# Editing a minibinder against 4a-hydroxytetrahydrobiopterin dehydratase

The target was 4a-hydroxytetrahydrobiopterin dehydratase from unclassified Nitrosomonadales, possibly one domain of it.

Target sequence: MKLNDKDINSALLDLDGWVIDGSRIKKIIPMYNWKGVMMLANAIGHIAERAWHHPDILLSFSSITVFLSTHDVGGISQKDIALAKKIDDLINWDPSKDDGSLEGNPLGSEHRYIAK

Starting binder: GYYYQFLYIMFLLNAHLLIEGAEPPEDFEVEVDMDGKHLSDEEIEKQIKKAEKAFNEMVEKYILN

A model of the two together, with the target as the first chain:
């Protein structure tokens, strides 16, 4: 079911940095390097396939832009909101801040990927 | 299908896994329609050609030199 503008705007308040872009929602993810772009694109591809709902993506040298819409309703549906939330969960997970079991990427190294 | 577009483009653009330092130019971008329902066949072919060009440039710069 296609969401109206009021419901879309409400849903966006619970997402991180997603904006309306015509009949789609969009998030731009800055990246430190090309390796990170490729790794994140594959991760997004994996969760999209498991969800059986797929974004369009723009792969750039130092960023990924993710676009979500639902073709068969001609706009934005709850599927887009749900997948955007999972993408946020992936991106915003900081392994070093859970229970201390994981250290996260080495400091001061080329293994920094998502540019926040 | 257009899932193959994603896999093929990812294959081409992961050249850095085989060739240390291989990266596309800084102004590179390619659009990928993971579901195959948003881009026309002509637009898909155009995006594939962008990825092939970047792959060929990486091979020329980093393998053949």
């Amino acid at each position: 079911m296609k969401l109206n503008d009021k419901d879309i705007n409400s849903a966006l308040l619970d997402l991180d940095g997603w904006v309306i872009d015509g009949s789609r929602i969009k998030k731009i993810i800055p990246m430190y390097n090309w390796k990170g772009v490729m790794m994140l694109a594959n991760a997004i591809g994996h969760i999209a396939e498991r969800a059986w709902h797929h974004p369009d993506i723009l792969l750039s040298f130092s960023s990924i832009t993710v676009f979500l819409s639902t073709h068969d309703v001609g706009g934005i549906s709850q599927k887009d909101i749900a997948l955007a939330k999972k993408i946020d969960d992936l991106i915003n997970w900081d392994p070093s801040k859970d229970d201390g079991s994981l250290e996260g990427n080495p400091l001061g190294s080329e293994h920094r990927y998502i540019a926040k | 299908g257009y899932y193959y577009q994603f896999l093929y483009i990812m294959f081409l653009l992961n050249a850095h896994l085989l060739i240390e330092g291989a990266e596309p130019p800084e102004d590179f971008e390619v659009e990928v329609d993971m579901d195959g329902k948003h881009l026309s066949d002509e637009e898909i072919e155009k995006q594939i050609k962008k990825a092939e060009k970047a792959f060929n440039e990486m091979v020329e710069k980093y393998i053949l030199n």

All structures and binding effects here are computed predictions that experiments would have to confirm.

1. With tryptophan in place of the binder's Pro25, binding was predicted to be reduced. This loop proline had only grazed the target's Phe61. Tryptophan reached the target's Trp34, but the binder's Glu26 lost its packing against Phe61, and its Phe28 lost a backbone hydrogen bond there. Proline's rigidity may have kept the loop in position.

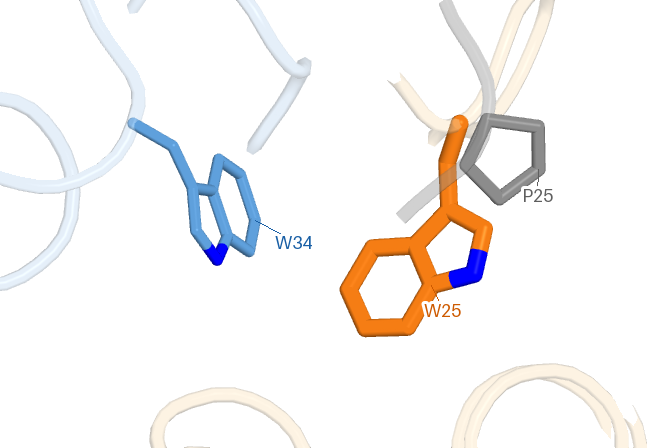
Tryptophan in place of Pro25 near the target's Trp34, with the old side chain gray, the new one orange and target residues blue. In every panel, a dashed line is a polar contact in that particular model; the discussion ignores those that don't recur across predictions.

2. Introduced into the binder's strand, isoleucine in place of Val32 was a predicted improvement for binding. The backbone hydrogen bond to the target's Ile57 remained, while side-chain packing shifted from Ile57 to Leu59. The extra carbon probably filled this hydrophobic space better. The edit was kept.

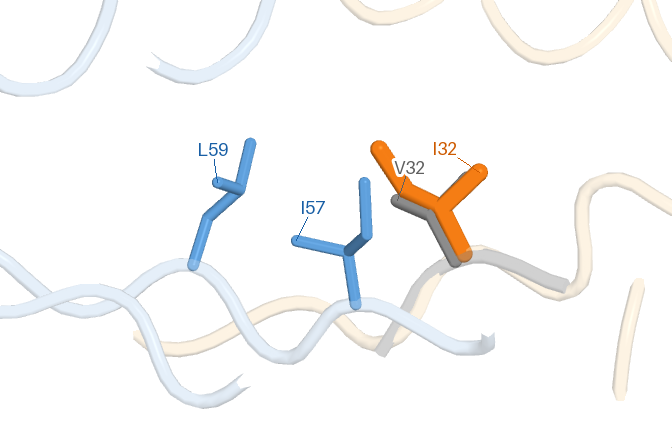
Isoleucine in place of Val32, with the target's Ile57 and Leu59.

3. Computed affinity after phenylalanine in place of His16 and valine in place of Ile32 was about unchanged. Valine returned to the target's Ile57. In the binder's first helix, position 16 gave up the target's Met38 and only brushed Trp34, while the binder's Leu17 gained Trp34, Lys35 and Met38. Those gains may have offset the return to valine. Neither edit was kept.

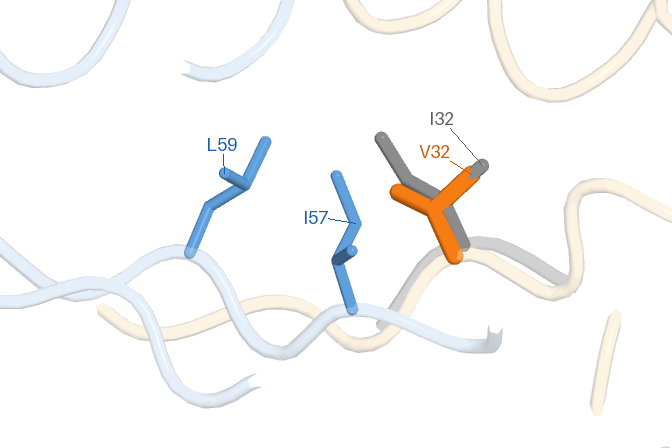
Valine in place of Ile32, with the target's Ile57 and Leu59.

4. Engineered into the best design so far, leucine in place of Pro25 and tyrosine in place of Phe28 greatly loosened predicted binding. No reliable bound arrangement emerged. Phe28 had rested against the target's Trp34 and formed a backbone hydrogen bond with Phe61. A buried hydroxyl or a more flexible loop could have been responsible, and both edits were dropped.

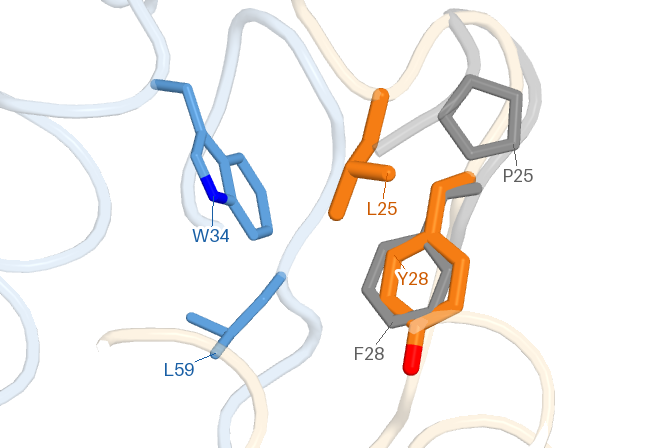
Tyrosine in place of Phe28 and leucine in place of Pro25, with the target's Trp34 and Leu59.

5. With arginine in place of Glu29 and lysine in place of Val30, binding was expected to be sharply reduced. The binder could not be placed with confidence. Glu29 had contacted the target's Leu58 and hydrogen-bonded to Ser60, while Val30 had paired its backbone with Leu59 and packed against it. Lysine would plausibly suit that hydrophobic spot poorly, although arginine may also have contributed.

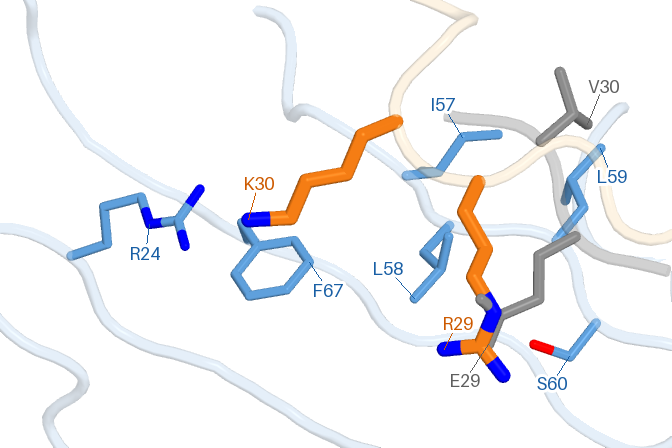
Arginine in place of Glu29 and lysine in place of Val30, with the target's Arg24, Ile57 to Ser60 and Phe67.

6. Introduced together, glutamine in place of Glu26 and leucine in place of Glu29 were a predicted setback. Glutamine still lay against the target's Phe61. Leucine kept the contact with Leu58 but lost Ser60, to which its side chain could not hydrogen-bond. That loss offered one explanation, but several contacts elsewhere also disappeared.

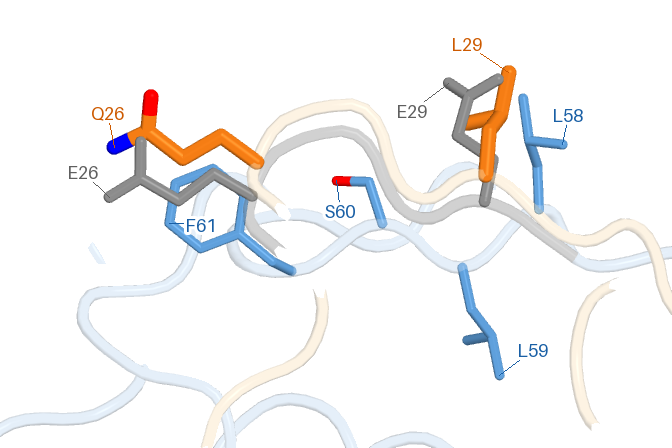
Leucine in place of Glu29 and glutamine in place of Glu26, with the target's Leu58 to Phe61.

7. Modelled affinity after serine in place of Met10 and aspartate in place of Glu26 was reduced. From the binder's helix, methionine had covered the target's Met38, Ala41 and Asn42, whereas serine offered only a hydrogen bond to Asn42. Aspartate retained the target's Phe61. Lost hydrophobic packing was a likely cost, though neither edit was tried alone.

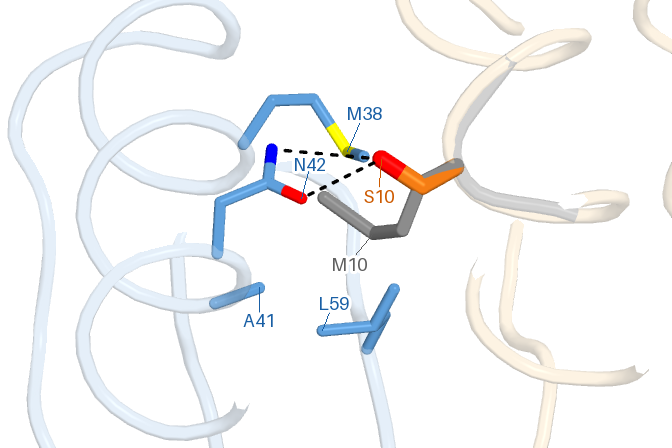
Serine in place of Met10, with the target's Met38, Ala41, Asn42 and Leu59.

8. Engineered into the best design so far, valine in place of Glu26 loosened predicted binding. Both side chains contacted the target's Phe61. Elsewhere, the binder's Met10 lost the target's Asn42 and its Ile32 gained Ile57. These small shifts did not clearly explain the result.

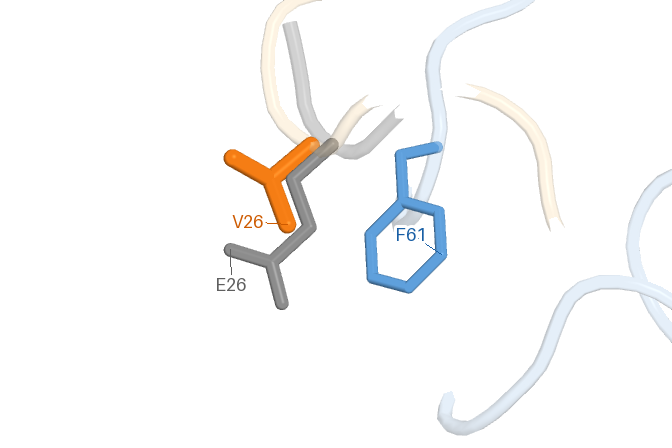
Valine in place of Glu26, with the target's Phe61.

9. With lysine in place of both Phe28 and His38, binding was predicted to be greatly reduced, and no dependable complex was obtained. The two loop residues had contacted the target's Trp34 and Asp56, respectively. Lysine could complement an aspartate, so losing the aromatic ring beside Trp34 seemed the likelier cause.

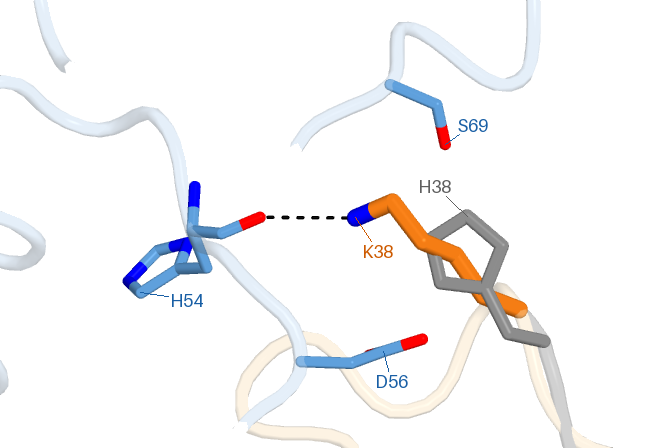
Lysine in place of His38, with the target's His54, Asp56 and Ser69.

10. Introduced into the binder's first helix, tyrosine in place of Phe6 was about neutral for predicted binding. Phenylalanine had sat against the target's Gly45, whereas tyrosine only skimmed Ala41 and Gly45. The binder's Asn14 traded packing on the target's Met38 for a hydrogen bond to Asn42, and its Leu13 lost a hydrogen bond to Trp34. The changes apparently balanced, and the edit was not kept.

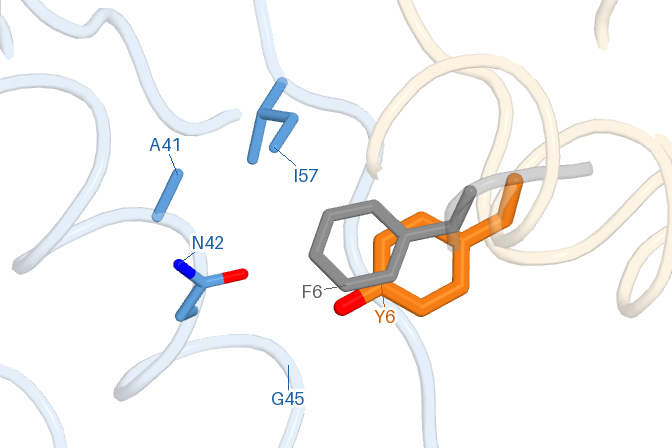
Tyrosine in place of Phe6, with the target's Ala41, Asn42, Gly45 and Ile57.

11. Computed affinity after phenylalanine in place of Met10 and threonine in place of Asp33 was reduced. Threonine replaced a like-charge approach to the target's Asp56 with a hydrogen bond, normally a favorable exchange. However, phenylalanine missed the target's Ala41, and the binder's Phe6 lost Gly45. A rigid ring may have fitted this helical surface less well than flexible methionine.

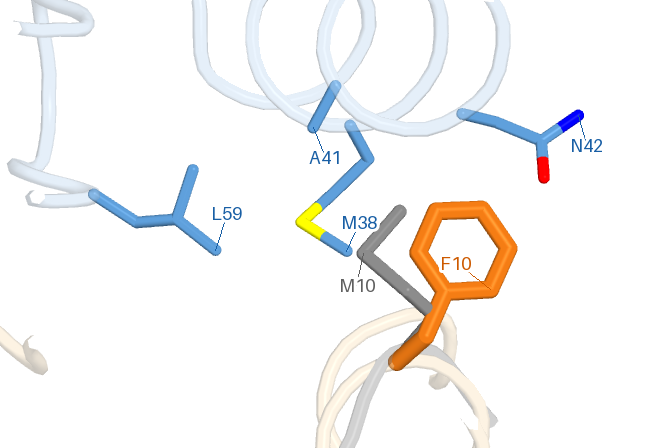
Phenylalanine in place of Met10, with the target's Met38, Ala41, Asn42 and Leu59.

12. Engineered into the best design so far, valine in place of Glu26 and aspartate in place of Glu31 loosened predicted binding. Valine again met the target's Phe61. The shorter acid on the binder's strand no longer lay close to the target's Asp56, but made only marginal contact with Ile57 and Leu58. Valine alone had already done worse, so aspartate's effect remained unclear.

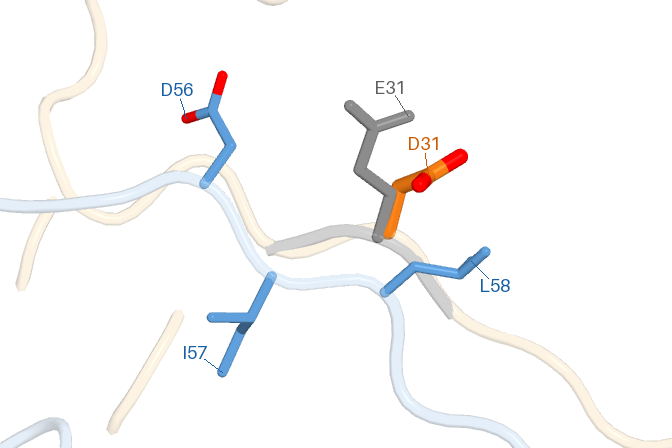
Aspartate in place of Glu31, with the target's Asp56, Ile57 and Leu58.

13. With leucine in place of His16, binding was expected to be roughly maintained. Leucine left the target's Met38 and scarcely reached Trp34, while the binder's Leu17 picked up Lys35 and Met38. The neighbor seemed to compensate, and the edit was not carried forward.

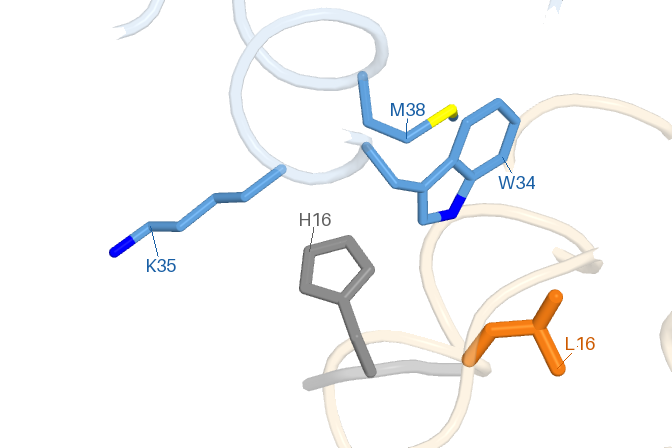
Leucine in place of His16, with the target's Trp34, Lys35 and Met38.

14. Introduced together, phenylalanine in place of His16 and phenylalanine in place of Glu31 were a predicted improvement. Glu31 had held a negative charge near the target's Asp56. The ring removed that charge and packed against Asp56, Leu58 and Phe67. Phe16 only grazed the target's Trp34, with the binder's Leu17 again gaining Lys35 and Met38. The contacts pointed toward position 31, without separating the edits, and both were kept.

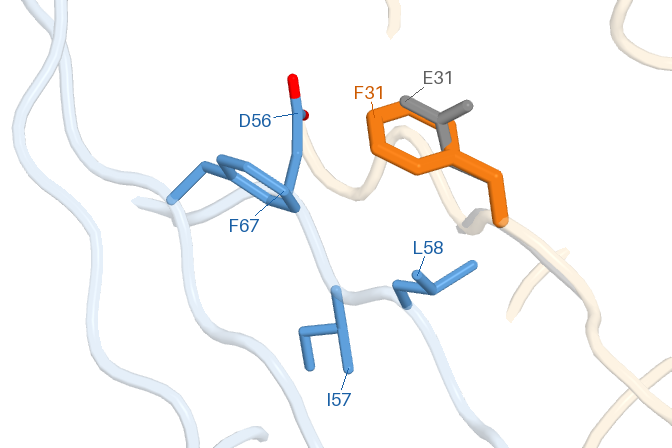
Phenylalanine in place of Glu31, with the target's Asp56, Ile57, Leu58 and Phe67.

15. Modelled affinity after lysine in place of Phe31 was reduced. Lysine lost the ring's packing, made only faint contact with the target's Ile57 and Leu58, and formed no salt bridge with Asp56. This suggested that covering the hydrophobic patch mattered more here than offering an opposite charge. Phe31 stayed.

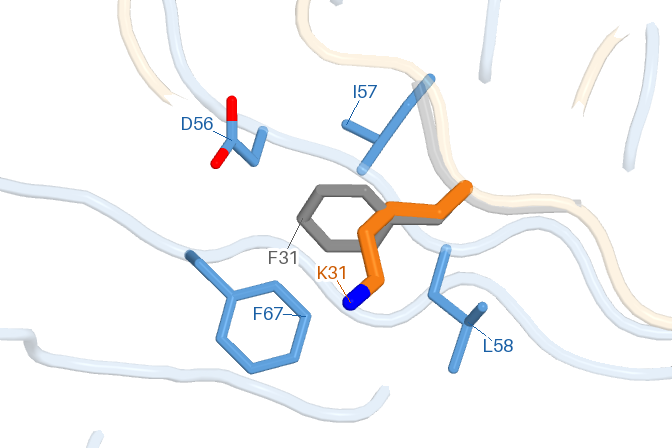
Lysine in place of Phe31, with the target's Asp56, Ile57, Leu58 and Phe67.

16. Engineered into the best design so far, tyrosine in place of Ile32 greatly loosened predicted binding. Tyrosine kept the backbone hydrogen bond and contacted both Ile57 and Leu59 of the target, although the binder's Leu13 lost its hydrogen bond to Trp34. The contacts did not explain so large a drop. A bulky ring with a polar tip may have strained a space that suited isoleucine.

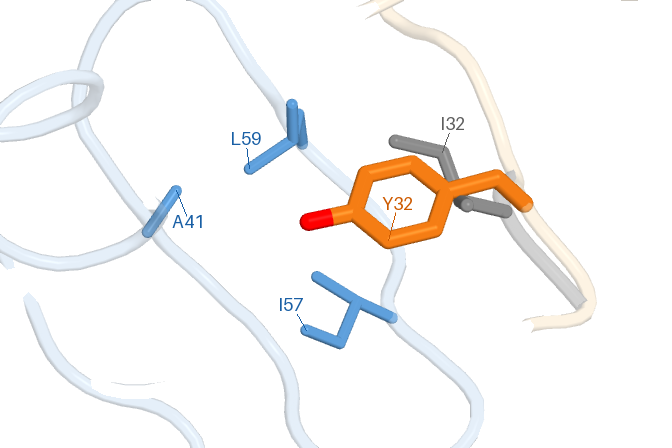
Tyrosine in place of Ile32, with the target's Ala41, Ile57 and Leu59.

17. With tyrosine in place of Phe6 and lysine in place of His38, binding was predicted to be enhanced. Lysine turned histidine's hydrogen bond with the target's Asp56 into a salt bridge, while tyrosine again only skimmed Ala41 and Gly45. Tyrosine alone had been neutral in an earlier design, making lysine the likelier contributor. The result also strengthened the suspicion that losing Phe28 had undermined candidate 9. Both edits were kept.

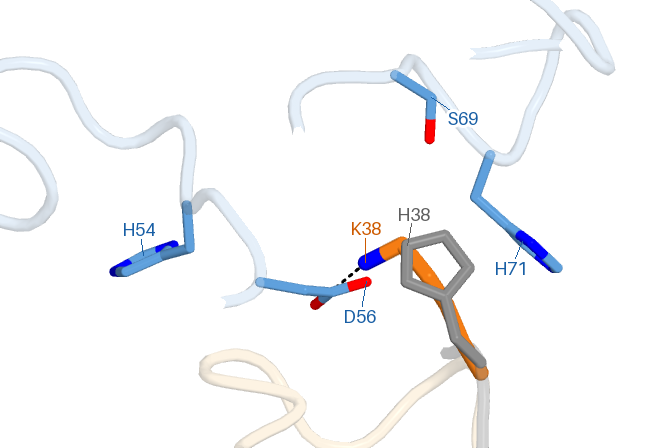
Lysine in place of His38, with the target's His54, Asp56, Ser69 and His71.

18. Introduced together, arginine in place of Tyr3 and lysine in place of Ile44 were a predicted improvement. In a binder loop, tyrosine had hydrogen-bonded to the target's Glu49 and His54. Arginine formed a salt bridge with Glu49 and lay against His54. Position 44, in the binder's second helix, made no lasting target contact before or after. Charge pairing was the plausible explanation, though an indirect effect of lysine remained possible. Both edits were kept.

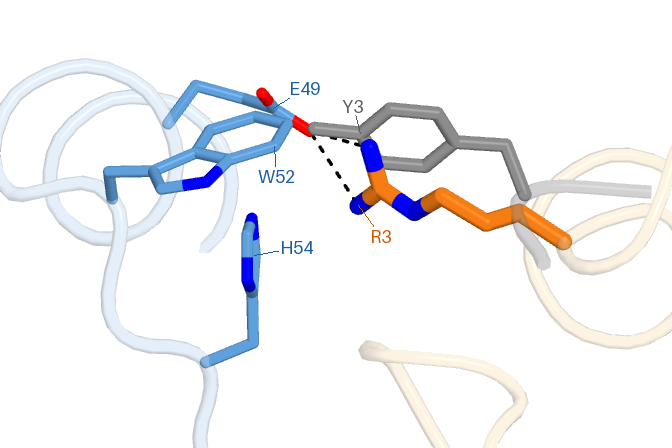
Arginine in place of Tyr3, with the target's Glu49, Trp52 and His54.

Candidate 18 was the best design overall, with a confidently modelled interface and predicted binding far better than that of the starting binder. It carried Arg3, Tyr6, Phe16, Phe31, Ile32, Lys38 and Lys44.

Final binder: GYRYQYLYIMFLLNAFLLIEGAEPPEDFEVFIDMDGKKLSDEEKEKQIKKAEKAFNEMVEKYILN

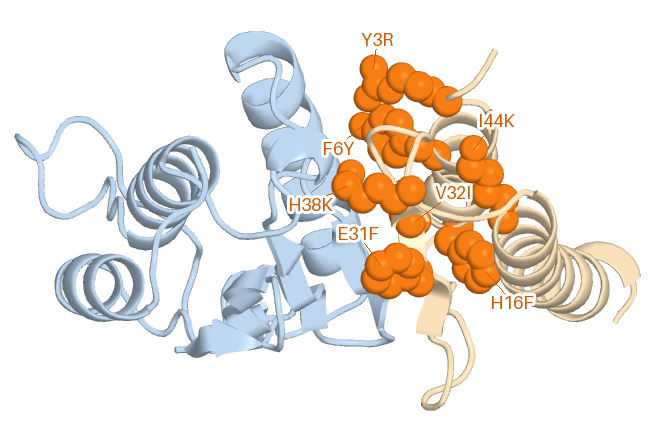
The final complex, with the target pale blue, the binder pale orange and side chains that differ from the start as orange spheres.

Against this target, the predictions favored a binder whose residues 28 to 32 paired through their backbone with the target's Ile57, Leu59 and Phe61. That stretch did best with phenylalanine at 31 over the target's Leu58 and Phe67, and medium-sized, aliphatic isoleucine at 32 against Ile57 and Leu59. The favored designs also kept the binder's Pro25, Glu26, Phe28, Glu29 and Val30, and its Met10 and Leu13 against the target helix bearing Trp34 and Met38. Positive side chains at binder positions 3 and 38 appeared to suit the target's Glu49 and Asp56, while positions 6 and 16 tolerated the substitutions tried.

The predictions argued against tryptophan at binder position 25, valine at 26, lysine at 31 and tyrosine at 32. Paired edits also cautioned, less directly, against replacing Met10 or Glu29, and especially against adding charge or polarity at the hydrophobic positions 28 and 30.